Engineer: Which surface does this nanobody cover on the DUF3240 domain-containing protein from Metallibacterium scheffleri?

The target is: MNHDTDTLQLVLIAPRAVEDALLDALLTAQPALGGFSTLRIDGHAEDFRRASVRELVRGRIERTQFTLVLPTARVAQLLDALGTQFKGAGLHWWTTPVNDHGRLA

The starting nanobody is: QVQLQESGGGLVQPGGSLRLSCAASGRIFNIYTSSWFRQAPGKEREFVAVASWRSGSTFYADSVQGRFTVSRDDAKNTVYLQMNSLKPEDTAVYYCAILGSDDSGPPRNYWGQGTQVTVSA

Predicted complex (target, then binder):
């Protein structure tokens, strides 16, 4: 079946208010995740159930995107761990294959 | 060893208030997050709230936003869930969880045993 260890880009989208708790979880994860990045974004969707009054007026939902590059097995382990802490907290995620990656020497 | 102990549950009328407590015992060097969950009979456990201890940021489920508040007393190593304007649909067993570590061990989740909250006329 799947016998190769592939690398995935994991994207996590969280409500802005969840950002710090999620960051705490990612920064303390074992084994260490290496590096990841964040980007403050606006969501544009029909689901304004969690929106503040300001967000409702502006038609934008404040969110934070986390981007990680990890082995497939590590992504599965991380999503399981996050599920136990954050299930129902408004996190969305997807993965995409990473063909190649590295550091420039 | 970190052990979590919830208290403060009970029977209350609609519109009433309760304050749940979650006390951690043992030695805790780092508390990163604390969370509250609840499980009604015949339903899946659902998220209620999460707080970051580094920043004080909090986030609540839609169903409790504006009615519930999470807080902490660092001196007592205790986390609280203040529940106001309670409704029958808030009836559930409430669980406290902490992401943290004792000593220099790796971070992990610690769960309490739950406390029953019943809202009925």
């Amino acid at each position: 079946m799947n016998h190769d260890t592939d690398t995935l880009q994991l994207v996590l989208i969280a409500p802005r208010a969840v950002e710090d708790a999620l960051l705490d979880a990612l920064l303390t994860a074992q084994p260490a995740l290496g590096g990841f990045s964040t980007l403050r974004i606006d969501g544009h969707a029909e689901d304004f159930r969690r929106a503040s009054v300001r967000e409702l007026v502006r038609g934008r939902i404040e969110r934070t995107q986390f981007t990680l590059v990890l082995p497939t097995a590590r992504v599965a382990q991380l999503l399981d761990a996050l599920g136990t802490q954050f299930k129902g907290a408004g996190l969305h995620w997807w993965t995409t294959p990473v063909n190649d990656h590295g550091r420039l020497a | 060893q970190v052990q979590l102990q919830e208290s403060g549950g009970g029977l209350v009328q609609p519109g009433g208030s309760l304050r749940l407590s979650c006390a951690a015992s043992g030695r805790i060097f780092n508390i990163y997050t604390s969370s509250w969950f609840r499980q009604a009979p015949g339903k899946e456990r659902e998220f209620v709230a999460v707080a970051s201890w580094r920043s004080g940021s909090t986030f609540y489920a839609d169903s409790v936003q504006g009615r519930f508040t999470v807080s902490r007393d660092d001196a007592k190593n205790t986390v609280y869930l203040q529940m106001n304007s309670l409704k029958p649909e808030d009836t559930a067993v409430y669980y406290c969880a902490i992401l943290g570590s004792d000593d220099s061990g790796p971070p992990r989740n610690y769960w309490g045993q739950g406390t029953q909250v019943t809202v009925s006329a």

Analyst: With each chain numbered sequentially, it covers the target's helical stretches A17 to T28 and A81 to F86, plus nearby loops. Small nonpolar side chains lie there beside acidic D20 and D24 and polar Q85. All structures, and all verdicts on whether binding rises, falls or holds, are computed rather than measured.

Engineer: Each step modifies the best binder so far, the template. What do S35V, S55G and F59L do together?

Analyst: They are predicted to impair binding severely. In the template, CDR1's S35 grazes target Q85, while in CDR2, S55 hydrogen-bonds to target D20 and F59 rests against target P15, A17, V18, R50 and A89. Glycine has no hydroxyl and leucine offers less surface, but with no reliable placement for the variant, neither can be singled out.

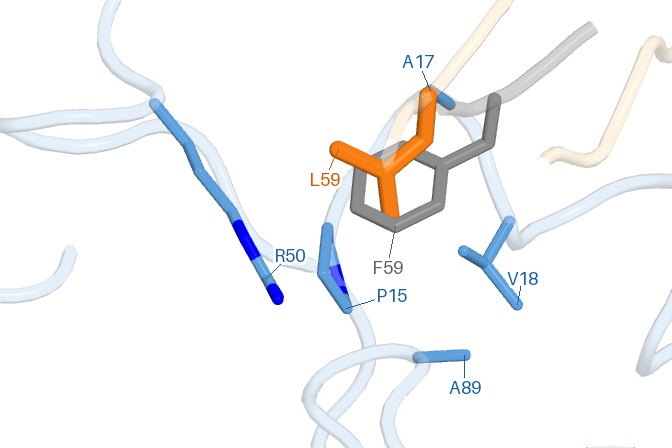
F59L is shown with target P15, A17, V18, R50 and A89, the old side chain gray, the new one orange and the target's residues blue. Dashes in these pictures mark polar contacts in a single prediction; the discussion ignores those that don't recur across predictions.

Engineer: And S35V alone?

Analyst: It underperforms in silico. Serine only brushes target Q85, and the valine variant has no dependable pose. A branched, nonpolar group may fit poorly beside that amide.

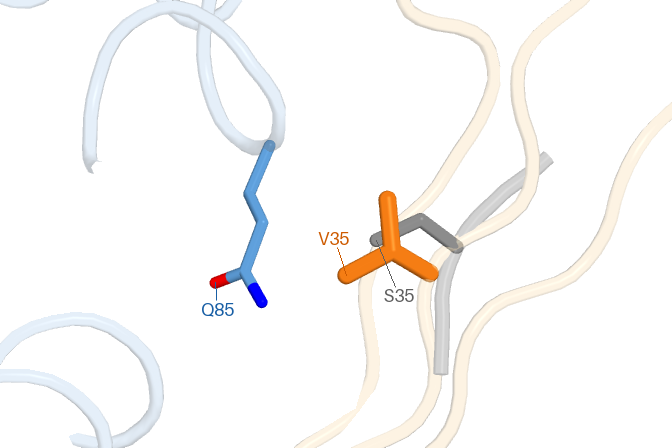
S35V is shown beside target Q85.

Engineer: What about Y32L, S52L and S55R?

Analyst: Predicted binding is greatly diminished, and the new contacts are uncertain. CDR1's Y32 normally leans on target T28, and CDR2's S52 nestles against target D20 and A21 while hydrogen-bonding to D24. Arginine's charge suits those acids, but larger replacements for both serines may lack room.

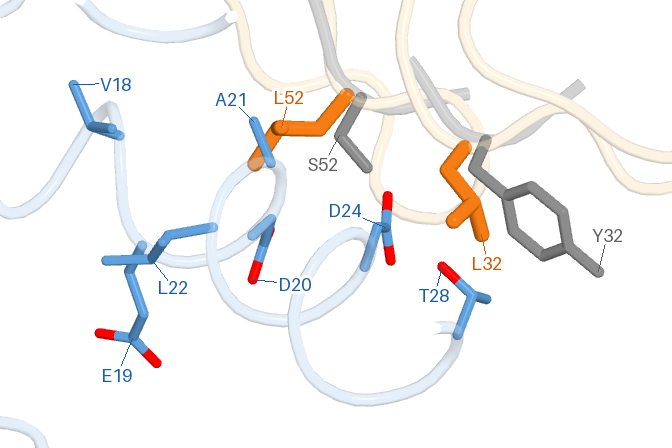
S52L and Y32L are overlaid on the template's pose near target D20, A21, D24 and T28.

Engineer: How does Y32V fare by itself?

Analyst: It underperforms badly in silico, leaving no trustworthy arrangement. Valine may be too short to replace the ring's packing against target T28 in this template.

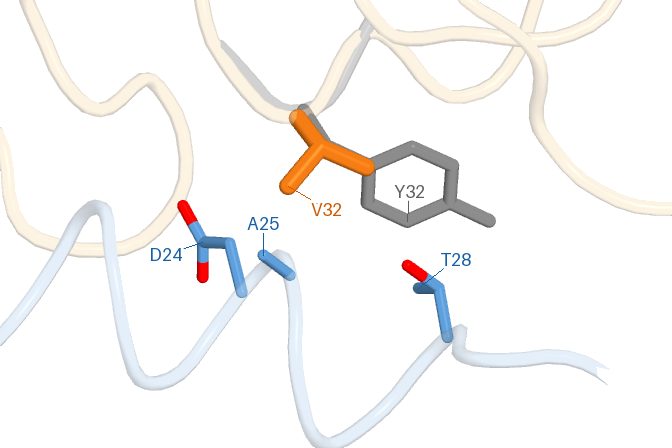
Y32V is overlaid on the template's pose near target D24, A25 and T28.

Engineer: Suppose Y32L and S52L come with N109M?

Analyst: That is predicted to impair binding sharply. CDR3's N109 hydrogen-bonds to target T84, so this step removes polar groups facing both D24 and T84, along with the ring on T28. Where the replacements settle is unresolved.

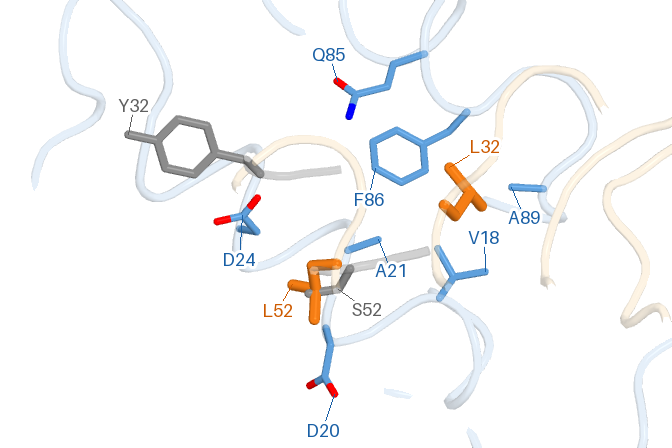
S52L and Y32L appear with target D20, A21, D24, Q85 and F86.

Engineer: What follows from S35R, S57F and F59Y?

Analyst: The variant underperforms heavily in silico and cannot be placed reliably. Phenylalanine cannot reproduce the hydrogen bond from CDR2's S57 to target D20. Arginine also adds bulk near target Q85, and tyrosine brings a hydroxyl to a largely nonpolar patch. Any of these could contribute.

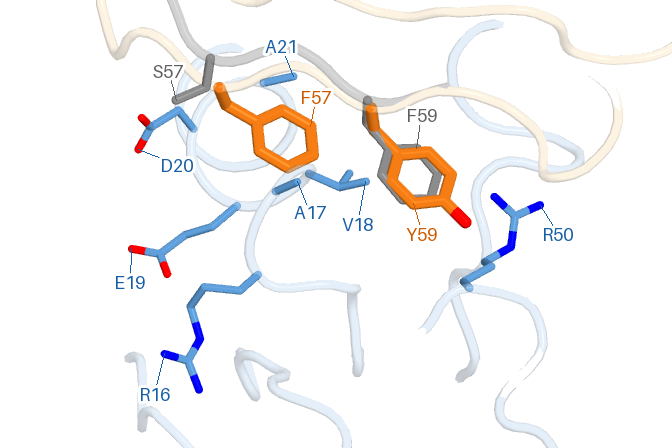
F59Y and S57F are overlaid on the template's pose near target A17, V18, D20 and R50.

Engineer: What about Y32V with P107S and R108S?

Analyst: This combination is predicted to boost binding greatly and becomes the template. V32 lies against target D24 and T28. In CDR3, proline's packing on target T28 gives way to serine's light touch on T28 and Q30, while position 108 has no lasting contact before or after. Since Y32V alone underperforms, the CDR3 substitutions seem to change its setting, perhaps by letting the loop relax. Their own contacts don't explain the gain.

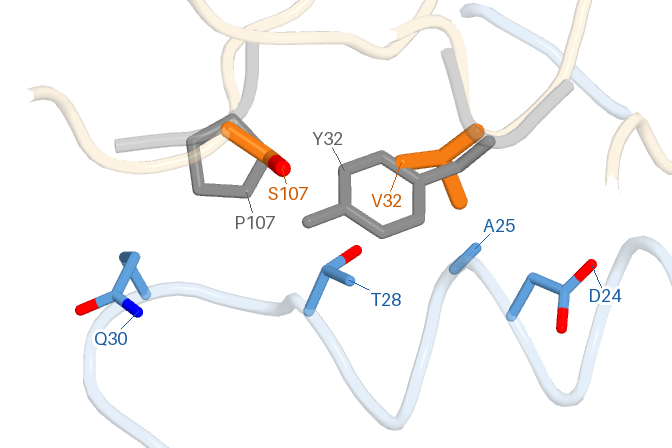
Y32V and P107S appear with target D24, A25, T28 and Q30.

Engineer: On that template, what do S35H, S52D and R54N do?

Analyst: They are predicted to diminish binding steeply, with no clear pose. The template's S35 now hydrogen-bonds to target Q85, and CDR2's R54 forms a salt bridge with target D24. Removing that positive charge while adding aspartate nearby plausibly turns attraction into repulsion.

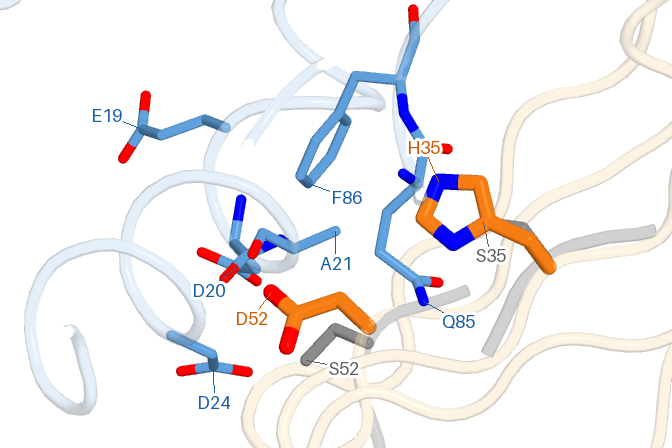
S35H and S52D are overlaid on the template's pose near target D20, D24 and Q85.

Engineer: And T33I, S52P and F59W?

Analyst: They underperform by a wide margin in silico. CDR1's T33 only skims target A21, D24 and Q85. Proline forfeits S52's hydrogen bond, and tryptophan may overfill F59's site, though the modelled complex is too uncertain to tell.

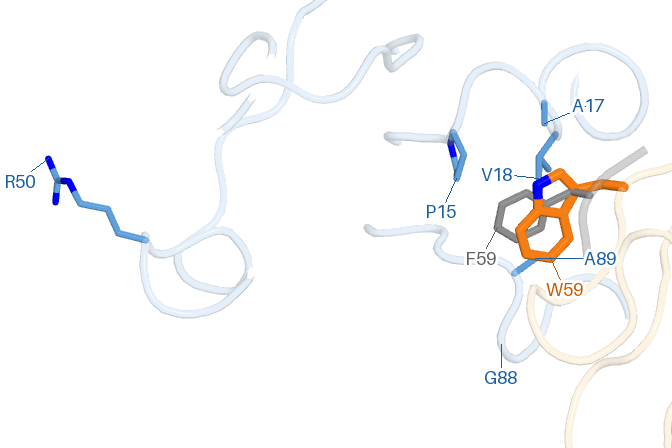
F59W appears with target P15, A17, V18, R50, G88 and A89.

Engineer: What does P106R do alone?

Analyst: Predicted binding is severely impaired. This CDR3 proline rests on target Q30, whereas the arginine variant finds no settled position. Proline's packing or rigidity may matter in this version of the loop.

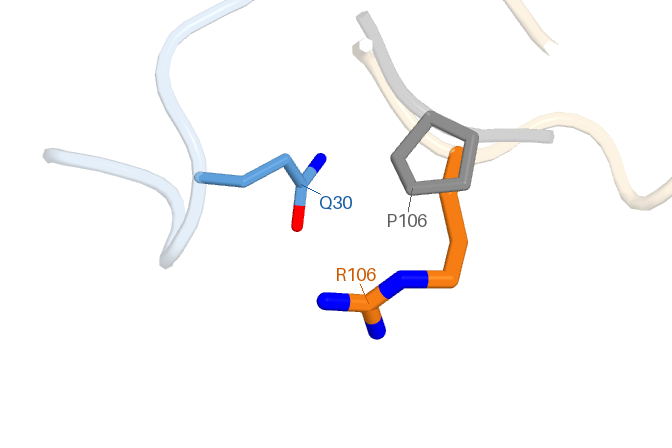
P106R is shown beside target Q30.

Engineer: How about S34R, S57E and L99F?

Analyst: That step is predicted to diminish binding drastically, and its geometry is unclear. CDR1's S34 scarcely reaches target Q85, while CDR3's L99 fits against target A25 and Q85. Larger residues could crowd this area, and glutamate at 57 would put negative charge beside target D20.

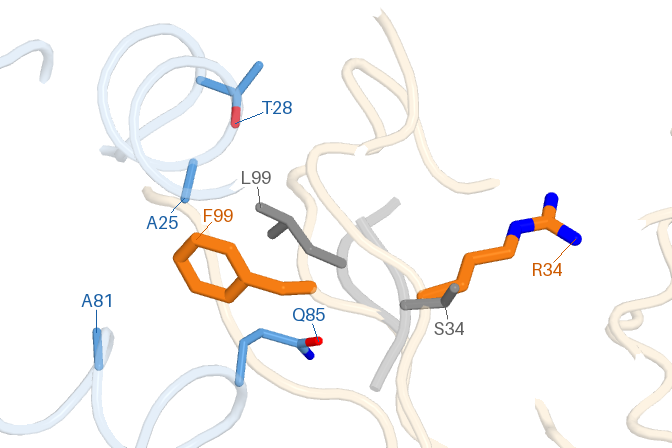
L99F and S34R are overlaid on the template's pose near target A25, T28, A81 and Q85.

Engineer: And L99F with T33S and S107Y?

Analyst: In silico, it underperforms markedly, without a credible pose. Binder T33 and S107 make only glancing contacts, so disturbing L99's packing is one plausible cause, but the other substitutions could matter too.

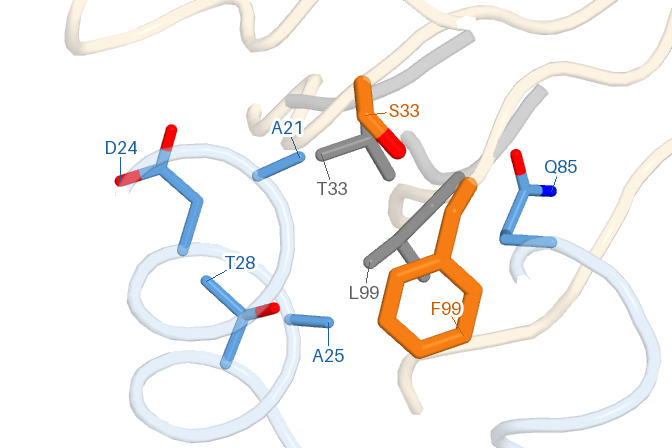
L99F and T33S are overlaid on the template's pose near target A21, A25 and Q85.

Engineer: What happens with S34Y, F59W and A97Q?

Analyst: They are predicted to impair binding greatly. Binder S34 and A97, at the base of CDR3, lightly touch target Q85, and F59 is already well packed. Every replacement is larger, suggesting crowding, although the new contacts can't be established.

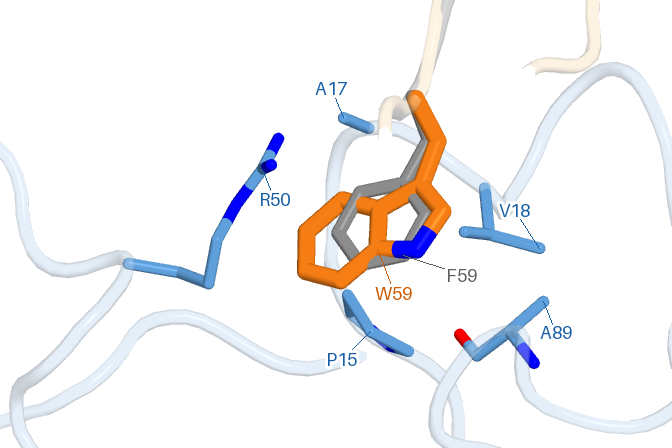
F59W is overlaid on the template's pose near target P15, A17, V18, R50 and A89.

Engineer: What of S52D, F59M and L99F?

Analyst: The result underperforms severely in silico, with its placement in doubt. Aspartate would face the target's acidic D20 and D24, while the other substitutions reshape nonpolar side chains that sit against target V18 and A25.

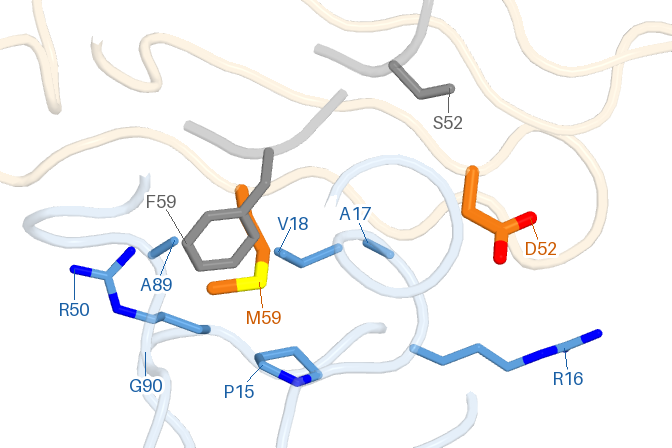
F59M and S52D appear with target P15, A17, V18, R50 and A89.

Engineer: How does S35T do?

Analyst: It is predicted to diminish binding. Serine lies against target Q85 and hydrogen-bonds to it, whereas threonine barely reaches it. The hydroxyl is still there, so the added methyl probably disturbs its approach.

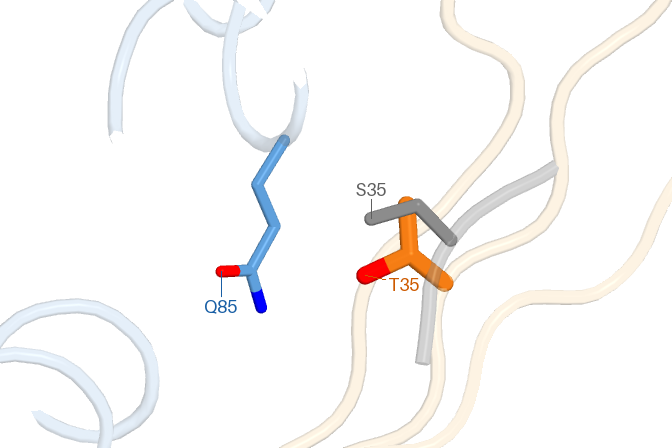
S35T is shown beside target Q85.

Engineer: And W53Y, R54H and S107N?

Analyst: Together they underperform heavily in silico and yield no firm pose. CDR2's W53 only grazes target D24, as S107 does target T28 and Q30. Histidine is mostly uncharged, making loss of R54's salt bridge a reasonable but unproven explanation.

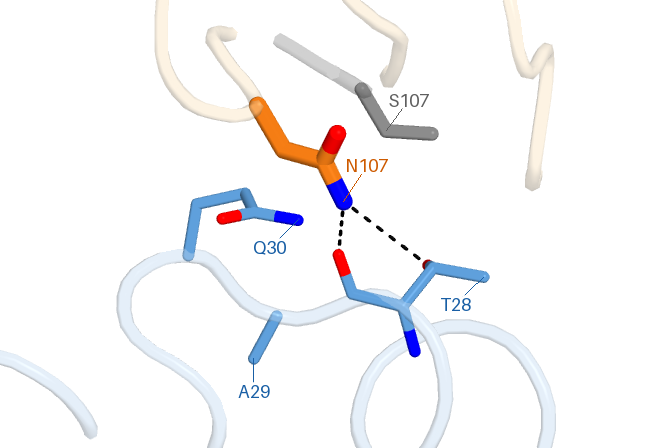
S107N appears with target T28, A29 and Q30.

Engineer: What about F29S, S101L and P106R?

Analyst: This variant outperforms the template in silico and replaces it. In CDR3, S101 has no stable contact, but leucine reaches target T28, perhaps exploiting its methyl group. R106 only brushes target Q30, and CDR1's position 29 makes no steady contact either way. Elsewhere, R54 gains packing on target D24, and S107 hydrogen-bonds to the backbone of target T28. P106R alone underperforms, so its companions apparently offset or alter its effect.

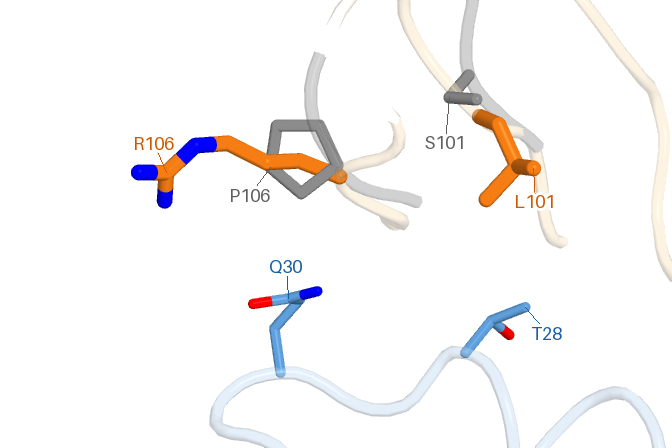
P106R and S101L appear with target T28 and Q30.

Engineer: What does T33V do from there?

Analyst: It is predicted to improve binding and is kept. In this template, threonine hydrogen-bonds to the backbone of target A21 and rests against Q85. Valine gives up that bond but packs against target A21, Q85 and F86. With nearly the same shape and a methyl replacing the hydroxyl, it likely suits the alanine and aromatic ring better.

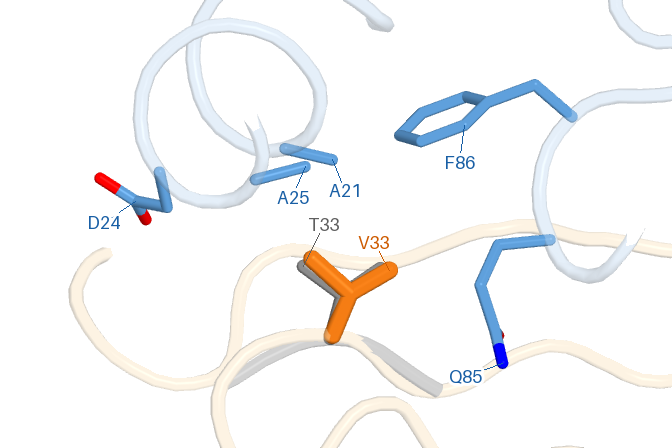
T33V appears with target A21, D24, A25, Q85 and F86.

Engineer: Which design comes out best overall?

Analyst: The one carrying F29S, Y32V, T33V, S101L, P106R, P107S and R108S. It far outperforms the starting nanobody in silico, with a confidently predicted interface.

Its sequence is: QVQLQESGGGLVQPGGSLRLSCAASGRISNIVVSSWFRQAPGKEREFVAVASWRSGSTFYADSVQGRFTVSRDDAKNTVYLQMNSLKPEDTAVYYCAILGLDDSGRSSNYWGQGTQVTVSA

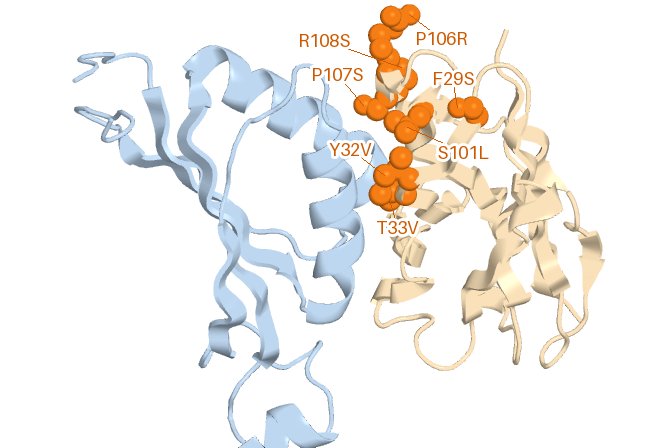
The final complex shows the target in pale blue and the binder in pale orange, with side chains that differ from the start as orange spheres.

Engineer: So what does this target want from a binder?

Analyst: The predictions favor small hydrogen-bonding residues and a positive charge around target D20 and D24, supplied by binder S52, S55, S57 and R54. They favor nonpolar packing alongside: binder F59 on the patch around target V18, V33 against target A21 and F86, L99 against target A25, and V32 and L101 on target T28. Target Q85 takes hydrogen bonds from binder S35, N109 and the backbone of I98, while framework F37, F47 and W111 cover the target's T84 to A89 stretch.

The clearest single-position preferences are valine over threonine at binder 33 and serine over branched residues at 35. Acidic residues facing the target's aspartates, replacements for F59 and extra bulk at 99 look best avoided, though that evidence comes from combined substitutions. Binder positions 32 and 106 depend on context, so the predictions favor changing them only with suitable companions.